User: The target is an acylphosphatase from Microbacteriaceae: MKRVHIIVTGTVQGVGFRYATKAEAERLGVTGWVRNVGSDRVEAEVQGDDDRVDEMQRWLQHGPPYAAVERINVGDAAIVDGEERFRILRTE

The starting antibody Fv, numbered sequentially along each chain: VH: QVQLVQSGAEVKKPGSSVKVSCKASGGSFINHTIGWVRQAPGQGLEWVGSVIPVIGTANYARKFQGRVTITADKSSNIAYMELTSLRFEDTAVYYCARDNDNIPPPDDDDNDEDSEVWGQGTTVTVSS VL: QSALTQPPSASGSPGQSVTISCTGTYNDNDPYVFHSWYQQHAGKVPKLMIFEGEKADSGVPDRFSGSKSGNTASLTVSGLQAEDEADYYCSSLSFDEFIEVFGGGTKLTVL

Co-folded model of the target and the binder:
Amino acid sequence: MKRVHIIVTGTVQGVGFRYATKAEAERLGVTGWVRNVGSDRVEAEVQGDDDRVDEMQRWLQHGPPYAAVERINVGDAAIVDGEERFRILRTE
Amino acid sequence: QVQLVQSGAEVKKPGSSVKVSCKASGGSFINHTIGWVRQAPGQGLEWVGSVIPVIGTANYARKFQGRVTITADKSSNIAYMELTSLRFEDTAVYYCARDNDNIPPPDDDDNDEDSEVWGQGTTVTVSS
Amino acid sequence: QSALTQPPSASGSPGQSVTISCTGTYNDNDPYVFHSWYQQHAGKVPKLMIFEGEKADSGVPDRFSGSKSGNTASLTVSGLQAEDEADYYCSSLSFDEFIEVFGGGTKLTVL
Repeated sequence: MKRVHIIVTGTVQGVGFRYATKAEAERLGVTGWVRNVGSDRVEAEVQGDDDRVDEMQRWLQHGPPYAAVERINVGDAAIVDGEERFRILRTE
Repeated sequence: QVQLVQSGAEVKKPGSSVKVSCKASGGSFINHTIGWVRQAPGQGLEWVGSVIPVIGTANYARKFQGRVTITADKSSNIAYMELTSLRFEDTAVYYCARDNDNIPPPDDDDNDEDSEVWGQGTTVTVSS
Repeated sequence: QSALTQPPSASGSPGQSVTISCTGTYNDNDPYVFHSWYQQHAGKVPKLMIFEGEKADSGVPDRFSGSKSGNTASLTVSGLQAEDEADYYCSSLSFDEFIEVFGGGTKLTVL
């Protein structure tokens, strides 16, 4: 089990990115959250089995069909005990 | 805090066109999707189409394909819906709507904003 | 385009529970399709109440809940109150095609 912190930069807002991220996270059985940051970024934390988190990370490199990801930055994050869902958070 | 204000009521003849505006205030819609929904008198909600302002792509219900154009002016925060070749059955209230950044809402209890913002509606009457 | 079918009416007495169904040809191969429920009081704009089975915001009473089983989404209103008398619409939204469809609506009467 691992947790990662991800920042996705590009044409990633207003194209359904947050909602597609939640749907993919639920399909993979990972937990965490996603939110918009500023005008050109999506920020996420993703937690679950290592191979599931890796798959989620690979998906985030492309996002939904109308998105255009220019850059992705990934770092390690501390495990959150008892996290049971994937949420969309308020824009920062 | 975001509000959508639509243009005023219109009375049109069959065969003419109408263009309804939707202006966002207290926020921007460039990073959101703007949808258009109509409701004929005594009838249900009907999706007309939407626009993705950041890329300029619009999508329309098949029923309106070829008669509707939905656009967004990013600099003025105004979206438009134009419907051509008007028929009596196009008589309806036309609404614009934009998601708020809180759908679904965060788990914190201090969020008072609506999850989705709707304009007040624009009545379009097609009458000879 | 998908079609969503709702009963044209539903009713209940104060304090009872009422469930409104929404049945459609859901595309299980499209992971980006999301379901919503809207409430509309007479003469008012619609309000999003339930998104993907959860309250859309903190202003939605806890007595409103949503669920999905197979090709049917359901809205349940428990502890029915007079102010719940309204029209209710389900919708499905595809975030990969940006296409939305509404059900025909259900008039909920509080007896």

Model: All structures and binding effects here are computed, not measured.

User: Round one combines heavy N102G and P105D in CDR-H3 with light D96T in CDR-L3. Heavy N102 has no stable contact, heavy P105 grazes target I88, and light D96 rests against target P65. What happens?

Model: Predicted binding is stronger, and this becomes the running best. Heavy D105 forms salt bridges with target K22 and R85 and a backbone hydrogen bond with I88. Heavy G102's backbone bonds to target R18, while light T96 stays against target P65. An acid plausibly suits this basic patch, but the three swaps share the credit.

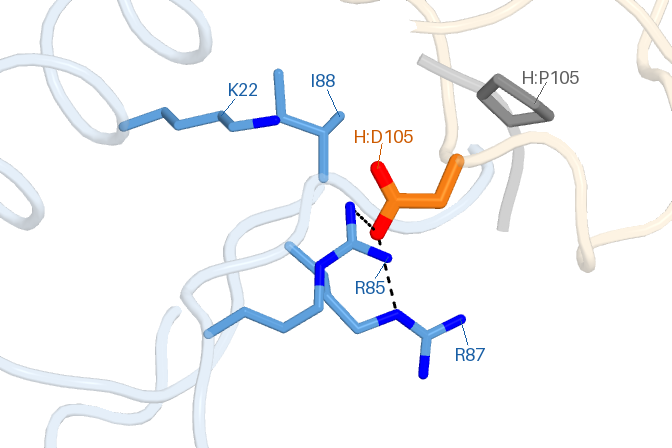
Heavy P105D with target K22, R85, R87 and I88; the old side chain is gray, the new one orange and the target's residues blue. In every panel, a dashed line is a polar contact in that particular model; some don't hold up in repeat predictions, and the text doesn't count them.

User: What about heavy D114Y? This CDR-H3 aspartate pairs with target R18 and hydrogen-bonds to T91.

Model: Predicted binding is about the same, so the running best stands. The tyrosine gives up those bonds and leans on target R90, which may compensate.

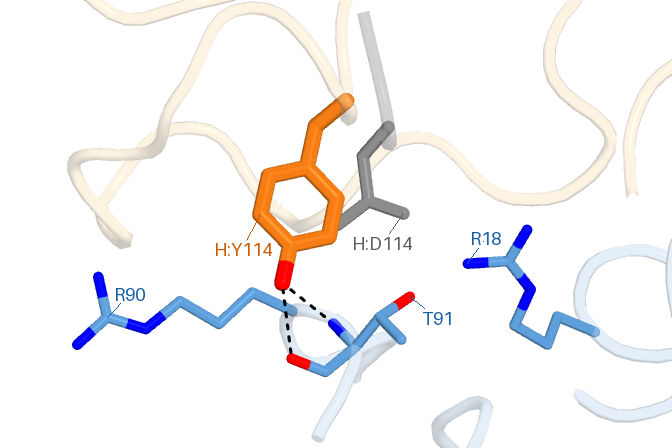
Heavy D114Y with target R18, R90 and T91.

User: And light T96R, where the threonine lies against target P65?

Model: That is expected to hurt, so threonine stays. The arginine only skims target P65 and Y66, and heavy CDR-H3 loses hydrogen bonds to target R18 and Y19. A long, charged side chain probably fits poorly beside these rings.

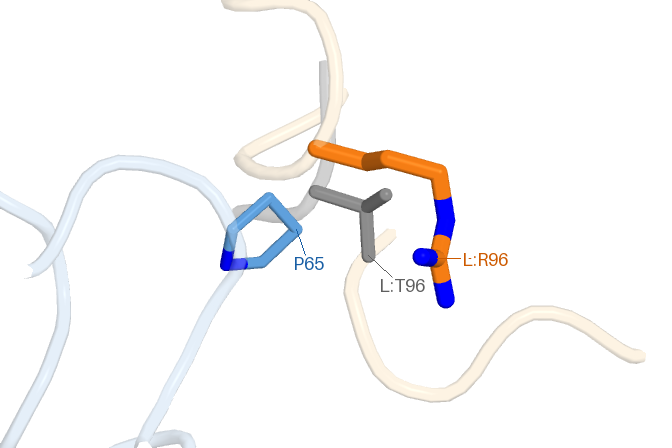
Light T96R with target P65.

User: Next is heavy N111L, in CDR-H3. The asparagine just brushes target R90 and T91.

Model: Predicted binding hardly moves, and the swap is set aside. Leucine finds no lasting contact, and there was apparently little to lose.

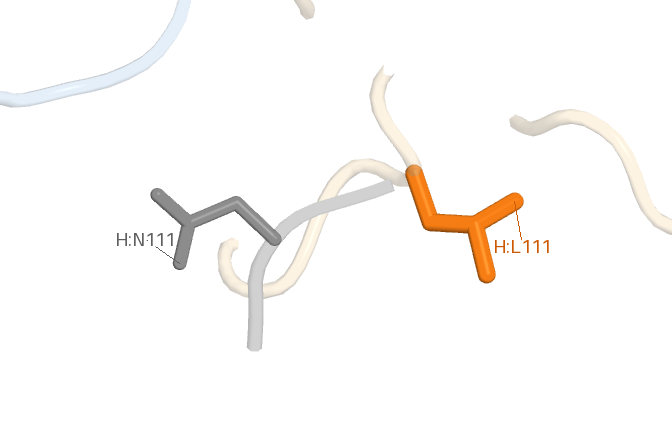
Heavy N111L, with the old binder laid onto the new pose and no target residue close enough to draw.

User: Light F34V changes a CDR-L1 phenylalanine that presses on target Y19 and A23. How does it fare?

Model: It is predicted to boost binding and joins the running best. Valine keeps only the target Y19 contact. Light Y32 gains a hydrogen bond to target E24, and heavy I103 settles against target R18 and I88, though CDR-H3 loses hydrogen bonds to target R18 and Y19. The smaller side chain may let its neighbors sit better against the helix.

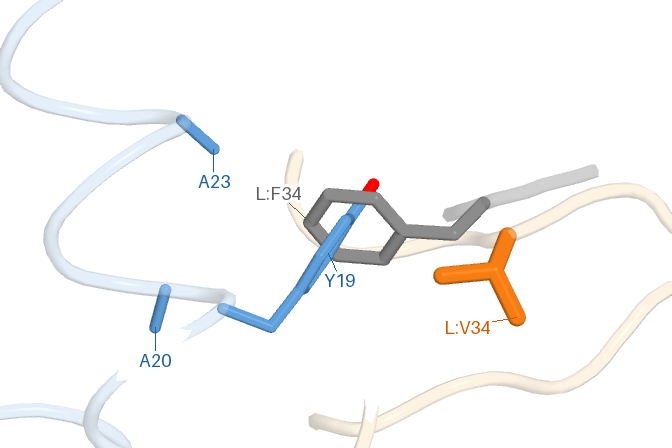
Light F34V with target Y19, A20 and A23.

User: Now heavy N31S, G102L and D109R together. Heavy N31, in CDR-H1, hydrogen-bonds to target Q13, heavy G102 grazes target Y19, and heavy D109 has no stable partner.

Model: Predicted binding is weaker, so none is kept. Heavy S31 loses the bond, heavy L102 lies against target Y19, and heavy R109 finds no partner either. Heavy D101 also lets go of target G14 and G16. Loosening the hold on that loop could explain it, but no swap can be singled out.

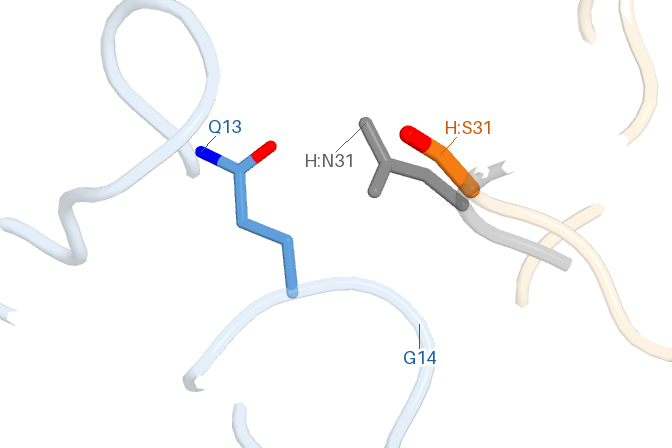
Heavy N31S with target Q13 and G14.

User: What does heavy D101N do? This CDR-H3 aspartate touches target G14, bonds to the G16 backbone and forms a salt bridge with R18.

Model: It is predicted to diminish binding, and aspartate stays. Asparagine makes only a backbone hydrogen bond to target R18. With size nearly unchanged, the charge likely matters: a carboxylate can both pair with arginine and accept bonds from backbone NH groups.

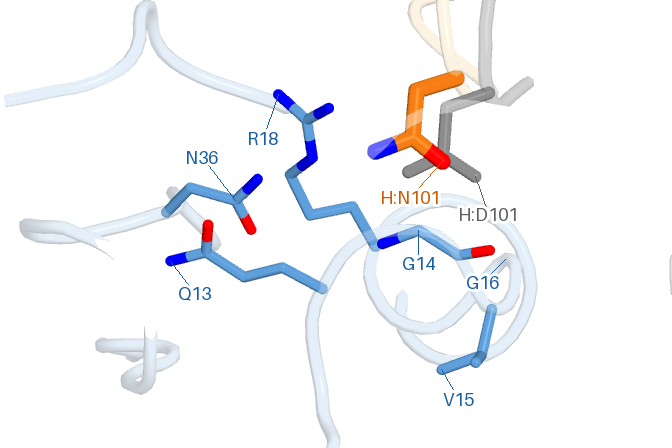
Heavy D101N with target Q13, G14, V15, G16, R18 and N36.

User: How about heavy H32Y, in CDR-H1? The histidine makes only glancing contact with target G14.

Model: This swap is expected to help and enters the running best. Tyrosine is just as peripheral, but heavy N31 gains a hydrogen bond to the target S39 backbone, and heavy N100 one to target R18. Heavy D101 shifts its packing from target G14 to G16, while heavy I103 eases off the target. The effect seems indirect, perhaps through repositioned loops.

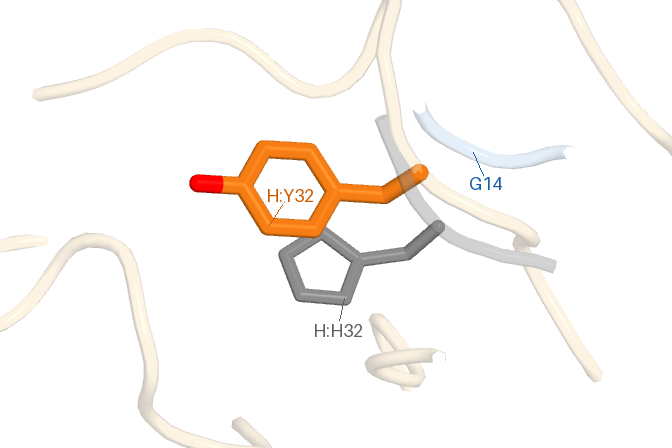
Heavy H32Y with target G14.

User: The next round joins heavy I103V with light V33Q and E54N. Heavy I103 grazes target I88, light V33's backbone bonds to target Y19, and light E54, in CDR-L2, brushes target R85.

Model: Predicted binding comes out weaker, and the running best holds. Heavy V103 gains a backbone bond to target Y19, but both new light residues lose contact, and light Y32 loses its bond to target W59 and its packing on E24. A disturbed CDR-L1 may be responsible.

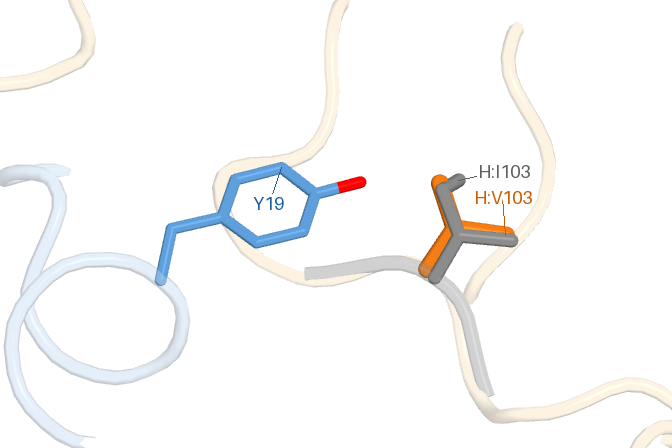
Heavy I103V with target Y19.

User: And heavy I103V alone, from that same light touch on target I88?

Model: Predicted binding is essentially unchanged, so isoleucine stays. Valine grazes target I88 too. That points to the light swaps, or the combination, for the previous round's loss.

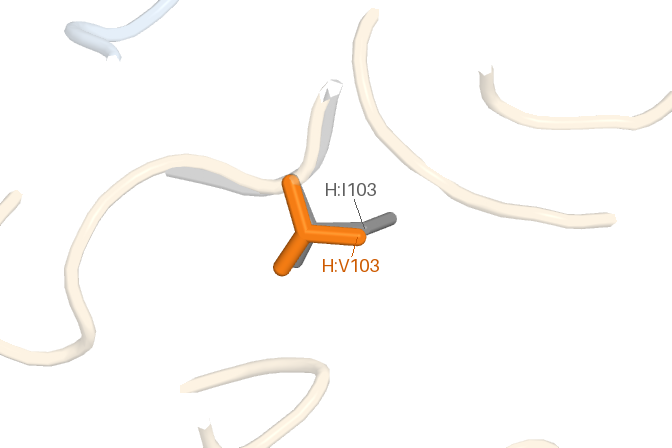
Heavy I103V, with no target residue close enough to draw.

User: What of heavy G102L with light F51L and F98Y? Heavy G102's backbone now bonds to target R18, the framework residue light F51 skims target Y19, and light F98, in CDR-L3, rests on target V15 and Y66.

Model: Predicted binding is much weaker, and all three are dropped. Light Y98 adds bonds to the target V15 and Y66 backbones, and light L51 meets target Y19. But heavy L102 loses the backbone bond, and heavy D101 loses its bonds to target G16, F17 and Y19. Bulk beside heavy D101 may dislodge it, though this round cannot isolate that.

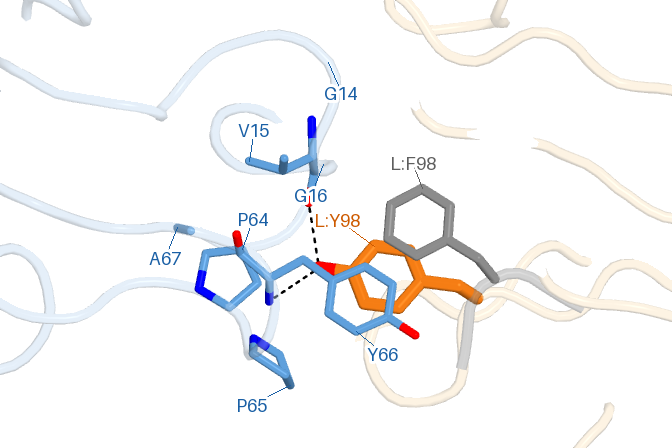
Light F98Y with target G14, V15, G16, P64, P65, Y66 and A67.

User: Consider heavy N31L, N59D and G102N. Heavy N31 bonds to target Q13, G14 and S39, heavy N59 in CDR-H2 brushes target Y66, and heavy G102 has its bond to target R18.

Model: The set is expected to hurt badly and is discarded. Heavy L31 still packs, but of its bonds only the backbone one to target G14 survives. Heavy D59 remains marginal. Heavy N102 contacts target R18, Y19 and I88, yet heavy D101 loses bonds to target F17 and Y19. Each round replacing that glycine strips bonds from heavy D101, suggesting the loop needs its smallness or flexibility, although other swaps always accompany it.

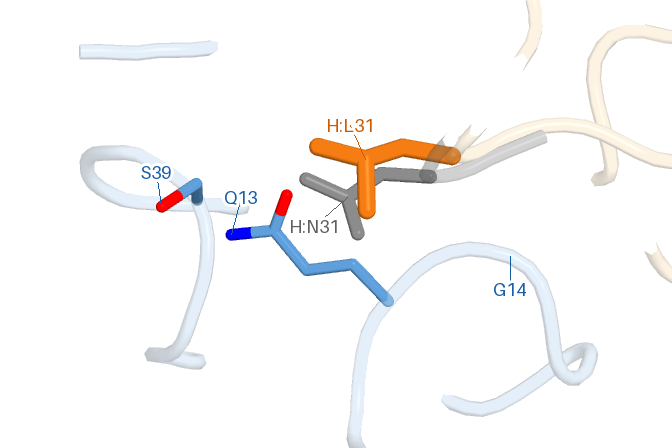
Heavy N31L with target Q13, G14 and S39.

User: What about heavy I103L, where isoleucine still only skims target I88?

Model: It makes no real difference to predicted binding and is not kept. Leucine skims the same residue, and heavy D101 adds a bond to the target V15 backbone. The position seems to tolerate similar aliphatic residues.

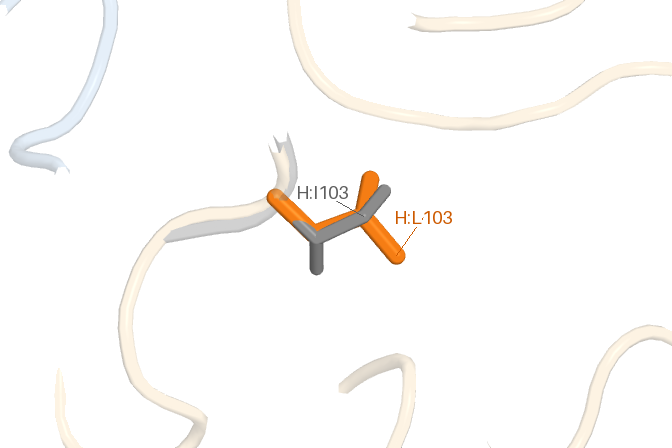
Heavy I103L, with no target residue close enough to draw.

User: Now heavy T57M and D101E with light P31Y. Heavy T57, in CDR-H2, touches target Y66. Heavy D101 bonds to the target G16, F17 and Y19 backbones and pairs with R18. Light P31, in CDR-L1, grazes target A23.

Model: These are predicted to diminish binding sharply, so the running best remains. Heavy E101 keeps the salt bridge but bonds to target G14 and G16, losing F17 and Y19. Heavy M57 still meets target Y66, though heavy I52 no longer does, and light Y31 is peripheral. Glutamate may be too long for this site, but the other swaps could contribute.

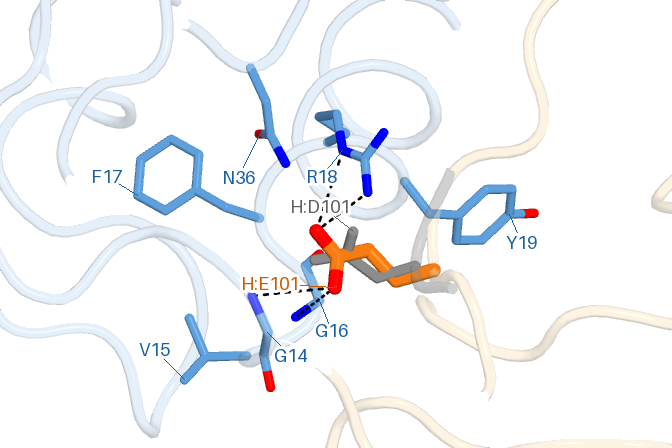
Heavy D101E with target G14, V15, G16, F17, R18, Y19 and N36.

User: And heavy I52V and D114T with light Y32M? Heavy I52, in CDR-H2, rests on target Y66, and heavy D114 engages target R18, R90 and T91. Light Y32 covers target A20 and A23 and hydrogen-bonds to E24 and W59.

Model: Predicted binding is far weaker, and none is carried forward. Heavy V52 keeps its contact, heavy T114 loses contact, and light M32 reaches only target A20. Methionine lacks tyrosine's ring and hydroxyl, making it a likely contributor, especially as heavy D114 tolerated an earlier swap. The combination leaves that uncertain.

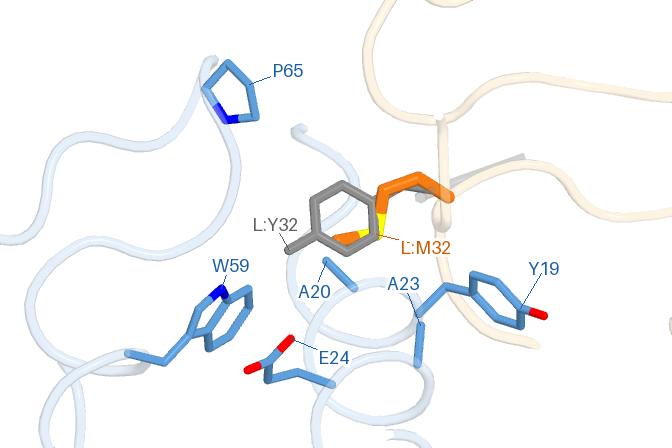
Light Y32M with target Y19, A20, A23, E24, W59 and P65.

User: Which design is best overall?

Model: The one carrying heavy H32Y, N102G and P105D with light F34V and D96T. Its predicted binding is far stronger than the start's, and its modelled interface is confident: VH: QVQLVQSGAEVKKPGSSVKVSCKASGGSFINYTIGWVRQAPGQGLEWVGSVIPVIGTANYARKFQGRVTITADKSSNIAYMELTSLRFEDTAVYYCARDNDGIPDPDDDDNDEDSEVWGQGTTVTVSS VL: QSALTQPPSASGSPGQSVTISCTGTYNDNDPYVVHSWYQQHAGKVPKLMIFEGEKADSGVPDRFSGSKSGNTASLTVSGLQAEDEADYYCSSLSFTEFIEVFGGGTKLTVL

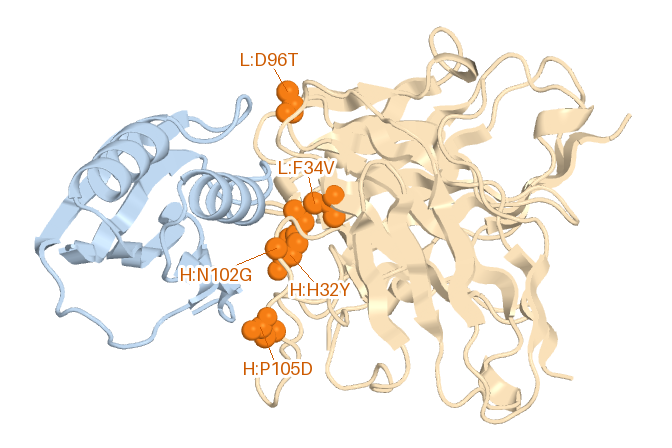
The final complex, with the target pale blue, the binder pale orange and side chains that differ from the start as orange spheres.

User: So what does this target want from a binder?

Model: The predictions favor aspartate at heavy 101, holding the target's G16 to Y19 stretch and pairing with R18. They favor tyrosine at heavy 32, small hydrophobic valine at light 34 beside target Y19, and threonine over arginine at light 96 beside target P65.

Combined swaps give less direct support for glycine at heavy 102, aspartate at heavy 105 facing target R85 and R87, hydrogen-bonding asparagine at heavy 31 by target Q13, and tyrosine at light 32 across the target helices. Heavy I52, I55 and T57 and light F98 pack around target Y66, while heavy 103, 111 and 114 tolerate the single swaps tried.

The predictions disfavor neutralizing heavy D101, and probably lengthening it or crowding it from heavy 102. New contacts elsewhere do not appear to make up for loosening that anchor.